# Fitting a nanobody to the strands and loops of a bacterial cupin

A protein surface that mixes charged side chains, exposed backbone and nonpolar patches poses a chemical problem: a binder must cover the nonpolar parts while replacing the hydrogen bonds that the polar parts make with water. The site considered here lies on a bacterial (S)-ureidoglycine aminohydrolase cupin domain-containing protein, and the binder is a 119-residue nanobody.

Target sequence: MIDLSVFTALSGIDLGQLKDKPTTLNPGQQEAAHSLWTSPDGVLEIGLWECTPGQFTADRSAAAEFCYFLEGRIVMTHLDGTKKTLGPGDAIMLPKGWKGTWEIQEHTRKIFVFFEG

Starting nanobody: DVQLVESGGGLVQAGGSLRLSCAASGFTYDKYYNYWGRQAPGKGREWVSGITAIDGETAYASSVKGRFTISRDNAKNTLYLQMNNLKPEDTALYYCARKVLAIPGLEYWGQGTQVTVSS

Modelled complex:
């Protein structure tokens, strides 16, 4: 049986207690996430994430990620030094295998889709 | 603290049945995606069956579909795996898990329960 999932007011959803970000390069940086939906086979997850200013390392070896940013200002840097700047209304597709750093310049919130495919 | 504790494993003859249980504490099963996985000696971990948080939708690996059934009892906060028509290739350490792709630190596994199927 398939039932439609609807999520509204995404910028206002309480993501719970902020916690220290393990991959941070700037001690004190914190994050929170809340899963909205996961496929029955577990390979696809849709959710919300927020993070405080600072830099962190990211590794998408296990899963690709689509991000759509609701708030904030982000600079992502590839391993080769190439940079992408993102803000509210922007999206990015991080393919499986991508590695790099994120610089969170303002408190940031995104909706994401992770998939192991 | 999040804990997942499996039970119900053992030695069974081919064609037999077992029911595995996974008691959870520190969270409720209707808030997270959960699954059973298994690891045979010398092999990598294999996803076996999962159940979604809200709707309780289930999925199965092709190797167990039709023989295994995942279910949960929210009142007892317990996840189950009914295994029927067991085969020697089902021999493995079976574990339950909570999966969160976005934050690996929120992913938890139990220690597992051994299932051994003799021919």
């Amino acid at each position: 049986m398939i039932d439609l999932s609807v999520f509204t007011a995404l910028s206002g959803i309480d993501l719970g207690q902020l916690k220290d970000k393990p991959t941070t390069l700037n001690p004190g940086q914190q994050e929170a996430a809340h899963s909205l939906w996961t496929s029955p086979d577990g390979v696809l997850e849709i959710g919300l994430w927020e993070c405080t200013p600072g830099q962190f390392t990211a590794d998408r070896s296990a899963a690709a990620e689509f991000c759509y940013f609701l708030e904030g200002r982000i600079v992502m840097t590839h391993l080769d030094g190439t940079k992408k700047t993102l803000g509210p209304g922007d999206a990015i597709m991080l393919p499986k295998g991508w590695k790099g750093t994120w610089e969170i310049q303002e408190h940031t919130r995104k909706i994401f889709v992770f998939f192991e495919g | 603290d999040v804990q997942l504790v499996e039970s119900g494993g053992g030695l069974v003859q081919a064609g037999g049945s077992l029911r595995l249980s996974c008691a959870a504490s520190g969270f409720t099963y209707d808030k997270y995606y959960n699954y059973w996985g298994r690891q045979a000696p010398g092999k990598g971990r294999e996803w076996v069956s999962g159940i979604t948080a809200i709707d309780g939708e289930t999925a199965y690996a092709s190797s167990v579909k039709g023989r295994f059934t995942i279910s949960r009892d929210n009142a007892k906060n317990t996840l189950y795996l009914q295994m029927n028509n067991l085969k020697p290739e089902d021999t493995a350490l079976y574990y339950c898990a909570r999966k969160v792709l976005a934050i690996p630190g929120l992913e938890y596994w139990g220690q597992g329960t051994q299932v051994t199927v003799s021919s």

Every structure and binding outcome here comes from computation rather than experiment. Residues are numbered sequentially along each chain, not by an antibody scheme. Each mutant is made from, and compared with, the best design so far, called the reference.

In the starting model, all three binding loops (CDR1 to CDR3) reach the target. Binder Tyr33, Trp47, Thr52, Glu57 and Ala59 gather around the target's Pro40 to Gly42 loop. Binder Lys99 forms a salt bridge with target Glu116, while Leu101, Ala102 and Ile103 of the binder lie against the target's strands.

## CDR1, CDR2 and the target segment from His34 to Gly42

Lys31Glu+Asn34Asp, both in CDR1, likely gives a better binder than the starting design. Lys31 has no stable target contact, whereas Glu31 hydrogen-bonds to the backbone of target Ser35. Binder position 34 makes no lasting contact in either form. Elsewhere, binder Thr52 gains contact with target Thr38, and binder Ala102 loses target Phe112. The new hydrogen bond is a plausible cause, but this mutant cannot separate the edits. Both are carried forward.

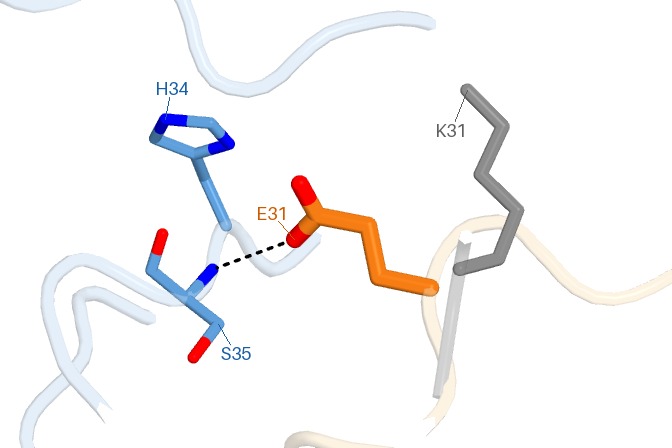
Lys31Glu beside target His34 and Ser35, with the old binder laid onto the new pose, the old side chain gray, the new one orange and target residues blue. In every panel, a dashed line is a polar contact in that particular model; the text goes by what most predictions agree on, which may be fewer bonds.

Tyr33His is predicted to render the binder far less potent at binding the target. In the reference, this CDR1 tyrosine rests against target Thr38, Pro40, Asp41 and Gly42 and hydrogen-bonds to the loop's backbone. With histidine, the complex cannot be modelled reliably. The shorter ring presumably fails to reproduce the tyrosine's reach and fit.

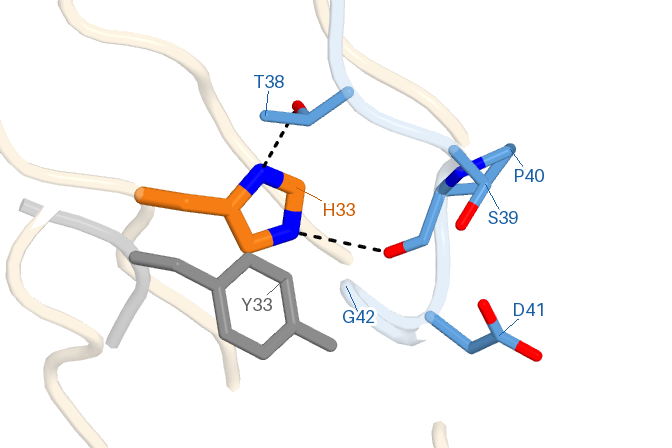
Tyr33His with target residues Thr38 through Gly42.

Thr52Asn, in CDR2, is expected to improve binding. Threonine simply lies against target Thr38 and Pro40, while asparagine hydrogen-bonds to Thr38. A well-placed polar interaction appears to be worth more here than the packing it replaces. This mutant becomes the reference.

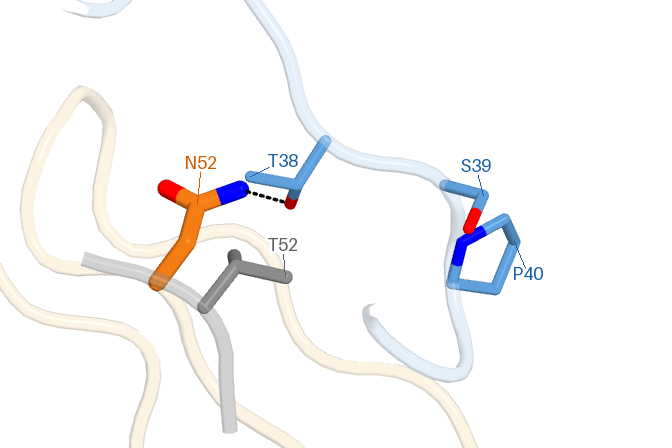
Thr52Asn with target Thr38, Ser39 and Pro40.

The binder is next changed by Tyr33Phe+Leu101Phe, and a large predicted impairment follows. In the reference, Tyr33 hydrogen-bonds to the backbone of target Pro40, and Leu101 of CDR3 fits against target Ser35, Thr38 and Glu45. The mutant has no dependable placement on the target. Either the missing hydroxyl or the bulkier ring in CDR3 could be responsible, or both.

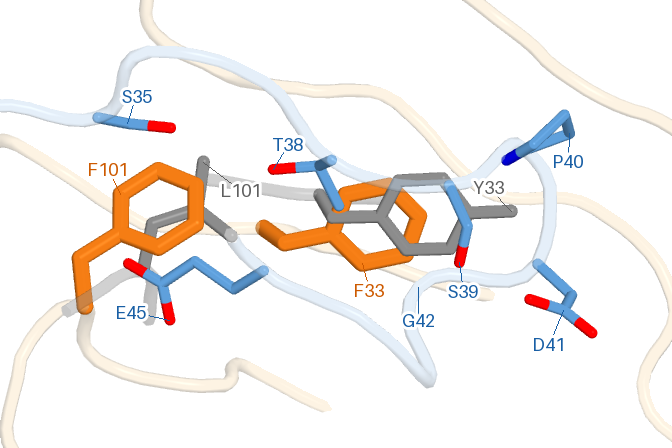
Tyr33Phe+Leu101Phe with target Ser35, Thr38 through Gly42, and Glu45.

Ala53Leu, in CDR2, likely makes a better binder than the reference. Neither side chain holds a steady contact with the target, and the neighboring binder Ile54 loses its contacts with target Leu36 and Trp37. The contacts do not explain the gain. Leu53 joins Glu31, Asp34 and Asn52 in the reference.

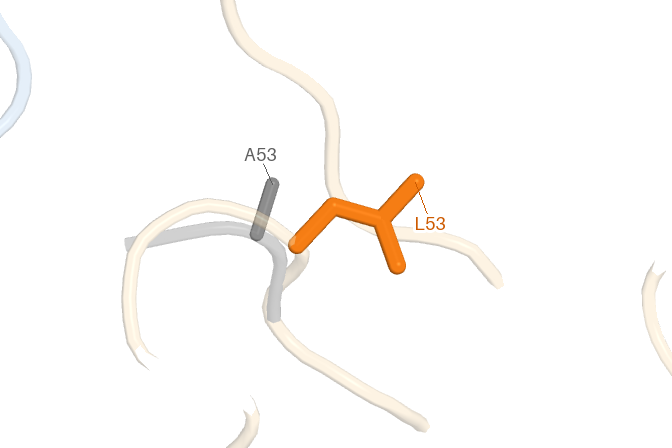
Ala53Leu, with no target residue near enough to be drawn.

## Contacts around the rim of the site

Pro104Glu renders the binder much less potent in the prediction. This CDR3 proline sits against target Arg60 and Phe114, which glutamate only grazes, forming no salt bridge with the arginine. Binder Ala102 gains contacts with target Ala33, His34 and Ser35, but they do not compensate. A compact nonpolar ring probably suits the aromatic surface better and may also hold CDR3 in shape.

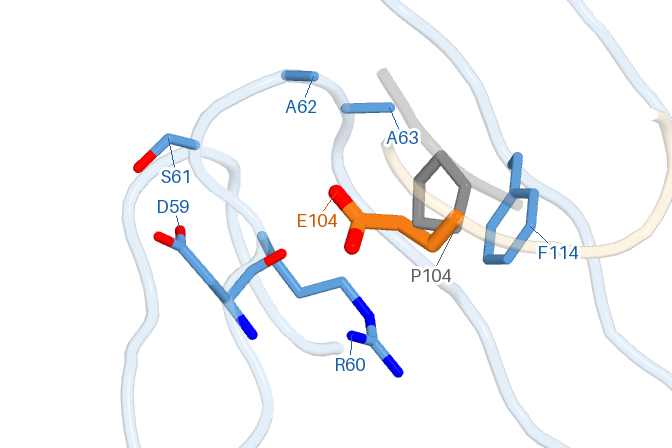
Pro104Glu with target Asp59 through Ala63 and Phe114.

Ala59Asp, in CDR2, is expected to weaken binding. Both side chains touch target Pro40, so no lost contact accounts for the result. One reasonable inference is that a carboxylate is costly beside a nonpolar proline in a loop that also carries the target's acidic Asp41.

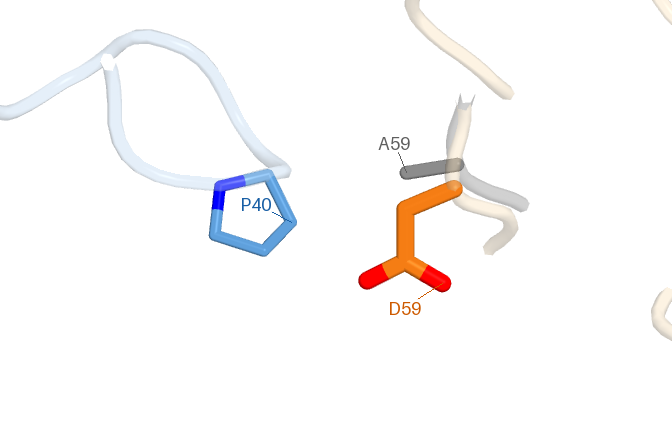
Ala59Asp with target Pro40.

When the binder is changed by Glu31Lys, a large impairment of computed binding follows. Glu31 lies against target His34 and hydrogen-bonds both to it and to the backbone of target Ser35. Lysine keeps none of this, and the salt bridge from binder Asp30 to target Lys19 also disappears. Because binder Asp34 stays in place, this reversion isolates Glu31 as valuable, probably because its carboxylate accepts hydrogen bonds that lysine cannot.

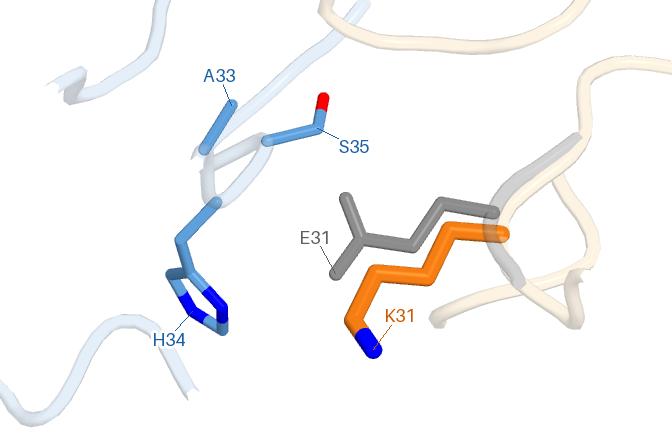
Glu31Lys with target Ala33, His34 and Ser35.

Gly105Tyr, in CDR3, likely yields a poorer binder than the reference. Glycine only brushes target Ala62, whereas tyrosine settles against it, and binder Ala102 gains contact with target Ala33. These added contacts do not explain the decline. Glycine may permit a loop conformation that a larger residue strains.

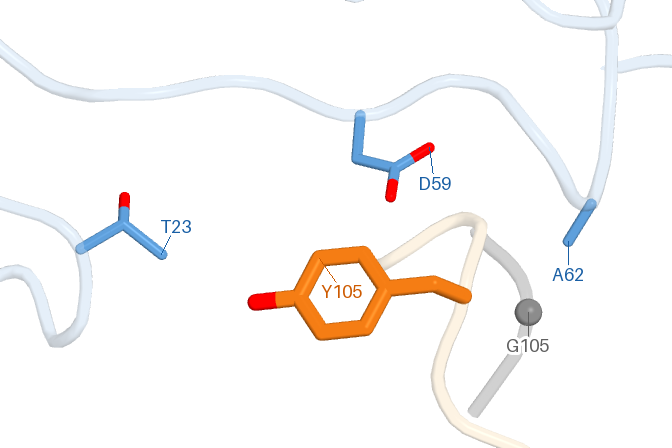
Gly105Tyr with target Thr23, Asp59 and Ala62.

Asp30Gln, in CDR1, is predicted to render the binder neither more nor less potent. The salt bridge to target Lys19 is lost, and glutamine finds no stable partner. Binder Ala102 gains target Phe112, while framework Trp47 of the binder loses target Pro40. The salt bridge may contribute little, as is common for ion pairs exposed to water, or the changes may cancel. The reference keeps Asp30.

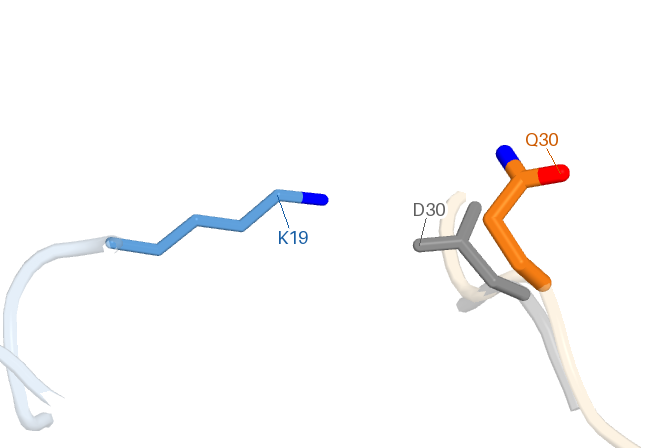
Asp30Gln with target Lys19.

## The surface around target Ser35, Thr38 and Glu45

Tyr33Gln is expected to weaken binding. Tyrosine bonds to the backbone of target Pro40 and covers Asp41 and Gly42. Glutamine instead lies against target Thr38, hydrogen-bonding to it and to the Ser39 backbone. Binder Lys99 touches target Gly42 but loses its hydrogen bond there. The new polar contacts apparently cannot replace the aromatic side chain's hold on the loop.

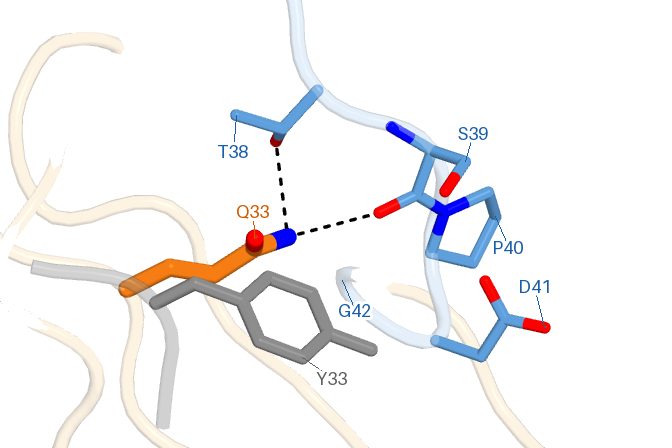
Tyr33Gln with target residues Thr38 through Gly42.

The binder is changed by Asn52Ala, and the predicted consequence is severe impairment. Alanine scarcely reaches target Thr38 and has no side-chain group to bond with it. Binder Trp47 also loses target Pro40. New contacts from binder Glu31 to target Ser35, and from binder Tyr33 to the backbone of target Asp41, do not make up the difference. The result supports a substantial role for the Asn52 hydrogen bond.

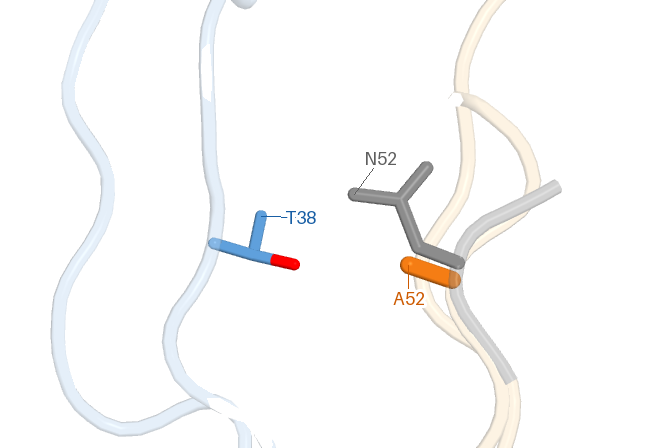
Asn52Ala with target Thr38.

Ile54Gly, in CDR2, likely produces a poorer binder than the reference. Isoleucine leans on target Ser35, and glycine gives up that contact, although binder Glu31 now packs against the serine. Lost surface coverage and a more flexible loop are both plausible costs.

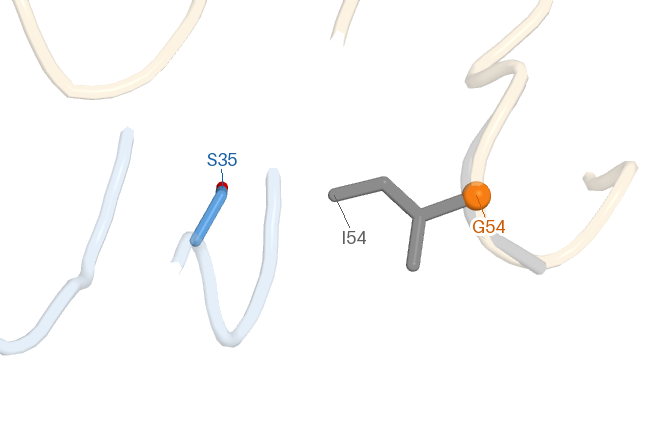
Ile54Gly with target Ser35.

Ala102Leu, in CDR3, is predicted to render the binder far less potent. The backbone hydrogen bond to target Glu45 survives, and leucine touches target Ala33, His34, Ser35, Glu45 and Phe112. However, binder Pro104 trades target Arg60 for Ala62 and Ala63, and binder Asp30 loses its salt bridge. Binder Glu57 approaches the like-charged target Asp3, while a similar pairing of binder Glu107 with target Glu116 is relieved. Such scattered changes suggest that the larger side chain gains its contacts by displacing the nanobody.

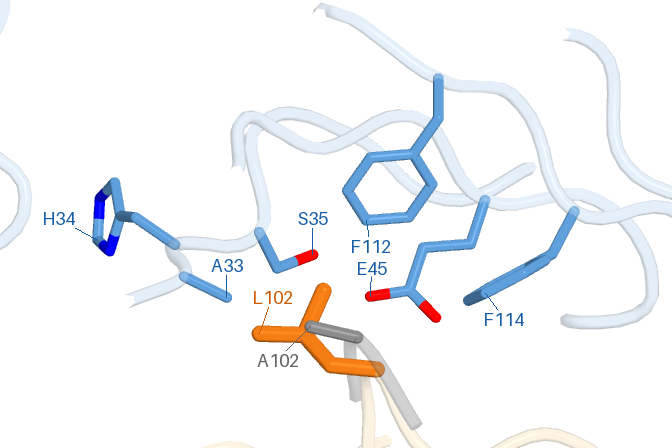
Ala102Leu with target Ala33, His34, Ser35, Glu45, Phe112 and Phe114.

Leu101His is expected to weaken binding. Histidine retains leucine's contacts with target Ser35, Thr38 and Glu45 and adds a hydrogen bond to Glu45, while binder Ala102 gains target Phe112. Binder Asn52, however, loses its hydrogen bond to target Thr38. That loss, or the cost of removing water from a polar ring, may outweigh the additions.

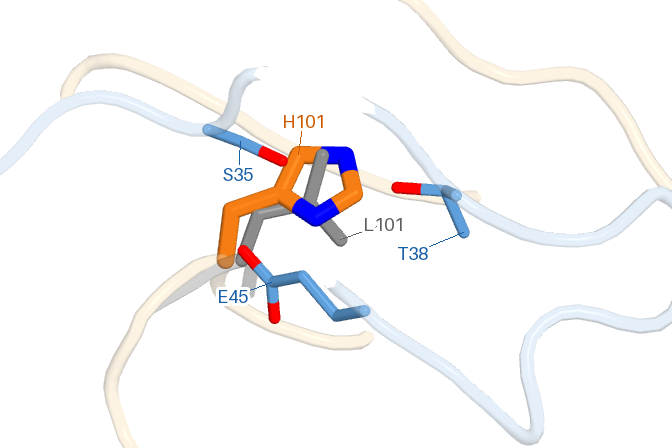
Leu101His with target Ser35, Thr38 and Glu45.

Changing the binder by Glu31Leu brings a large impairment in modelled binding. Leucine makes only glancing contact with target His34 and Ser35 and cannot form glutamate's hydrogen bonds. A new contact between binder Ile54 and target Trp37 does not rescue it. Since both leucine and lysine fare badly, glutamate seems to supply specific interactions beyond the mere absence of a positive charge.

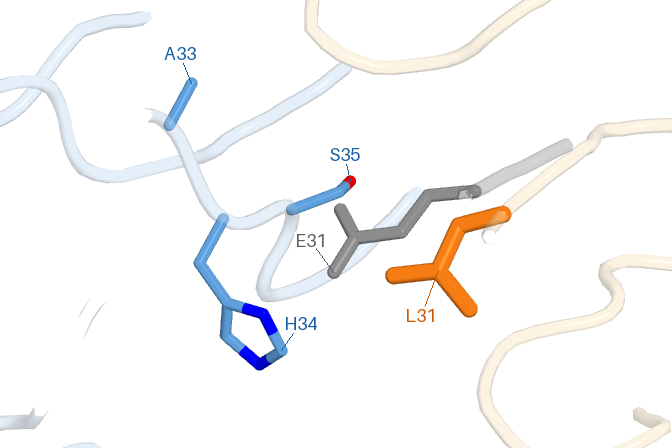
Glu31Leu with target Ala33, His34 and Ser35.

Asn52Asp likely gives a poorer binder than the reference. Aspartate is nearly the same shape as asparagine, yet it loses the hydrogen bond to target Thr38 and hardly meets that residue. The amide can donate a hydrogen bond and carries no charge, and either property could account for the preference.

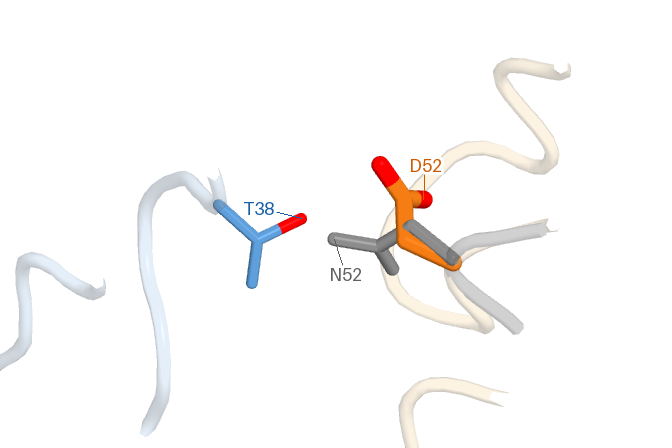
Asn52Asp with target Thr38.

Tyr33Asn is predicted to render the binder much less potent. No trustworthy bound arrangement emerges, so there are no new contacts to compare. Asparagine is probably too short to reproduce tyrosine's bond to the backbone of target Pro40 or its coverage of Asp41 and Gly42.

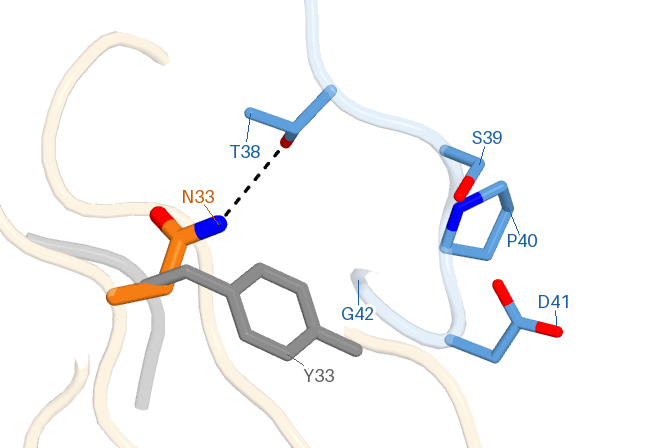
Tyr33Asn with target residues Thr38 through Gly42.

## The interface as a whole

The best design is Lys31Glu+Asn34Asp+Thr52Asn+Ala53Leu. It is predicted to bind far better than the starting nanobody, and its interface is modelled with confidence.

Final sequence: DVQLVESGGGLVQAGGSLRLSCAASGFTYDEYYDYWGRQAPGKGREWVSGINLIDGETAYASSVKGRFTISRDNAKNTLYLQMNNLKPEDTALYYCARKVLAIPGLEYWGQGTQVTVSS

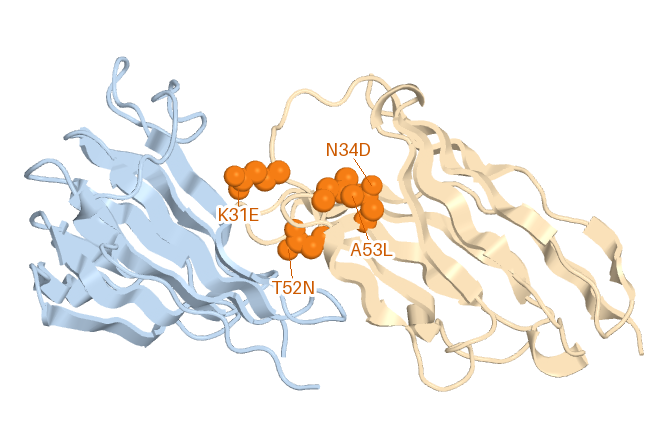
The whole final complex, with the target pale blue, the binder pale orange and the side chains that differ from the start shown as orange spheres.

The predictions favor precisely placed hydrogen-bonding groups in CDR1 and CDR2: glutamate at binder position 31 for target His34 and Ser35, tyrosine at 33 for the target's Pro40 to Gly42 loop, and asparagine at 52 for target Thr38. They also favor binder Leu53, for reasons the contacts do not reveal. Binder Asp34 is never tested alone, and Asp30 can give way to glutamine at no evident cost.

Around these anchors, the predictions favor nonpolar binder residues of the existing size: Ile54 against target Ser35, Ala59 against target Pro40, Leu101 across target Ser35, Thr38 and Glu45, and Pro104 against target Arg60 and Phe114. Small residues are preferred at binder positions 102, where the backbone bonds to target Glu45, and 105. Binder Trp47 and Lys99 also engage the target in the final model, although no edit tests them.

The changes to avoid, on these predictions, are replacing the polar anchors, introducing acids at binder positions 52, 59 or 104, stripping the side chain from 54, and adding bulk at 102 or 105. On this surface, extra contacts alone are no assurance of better computed binding.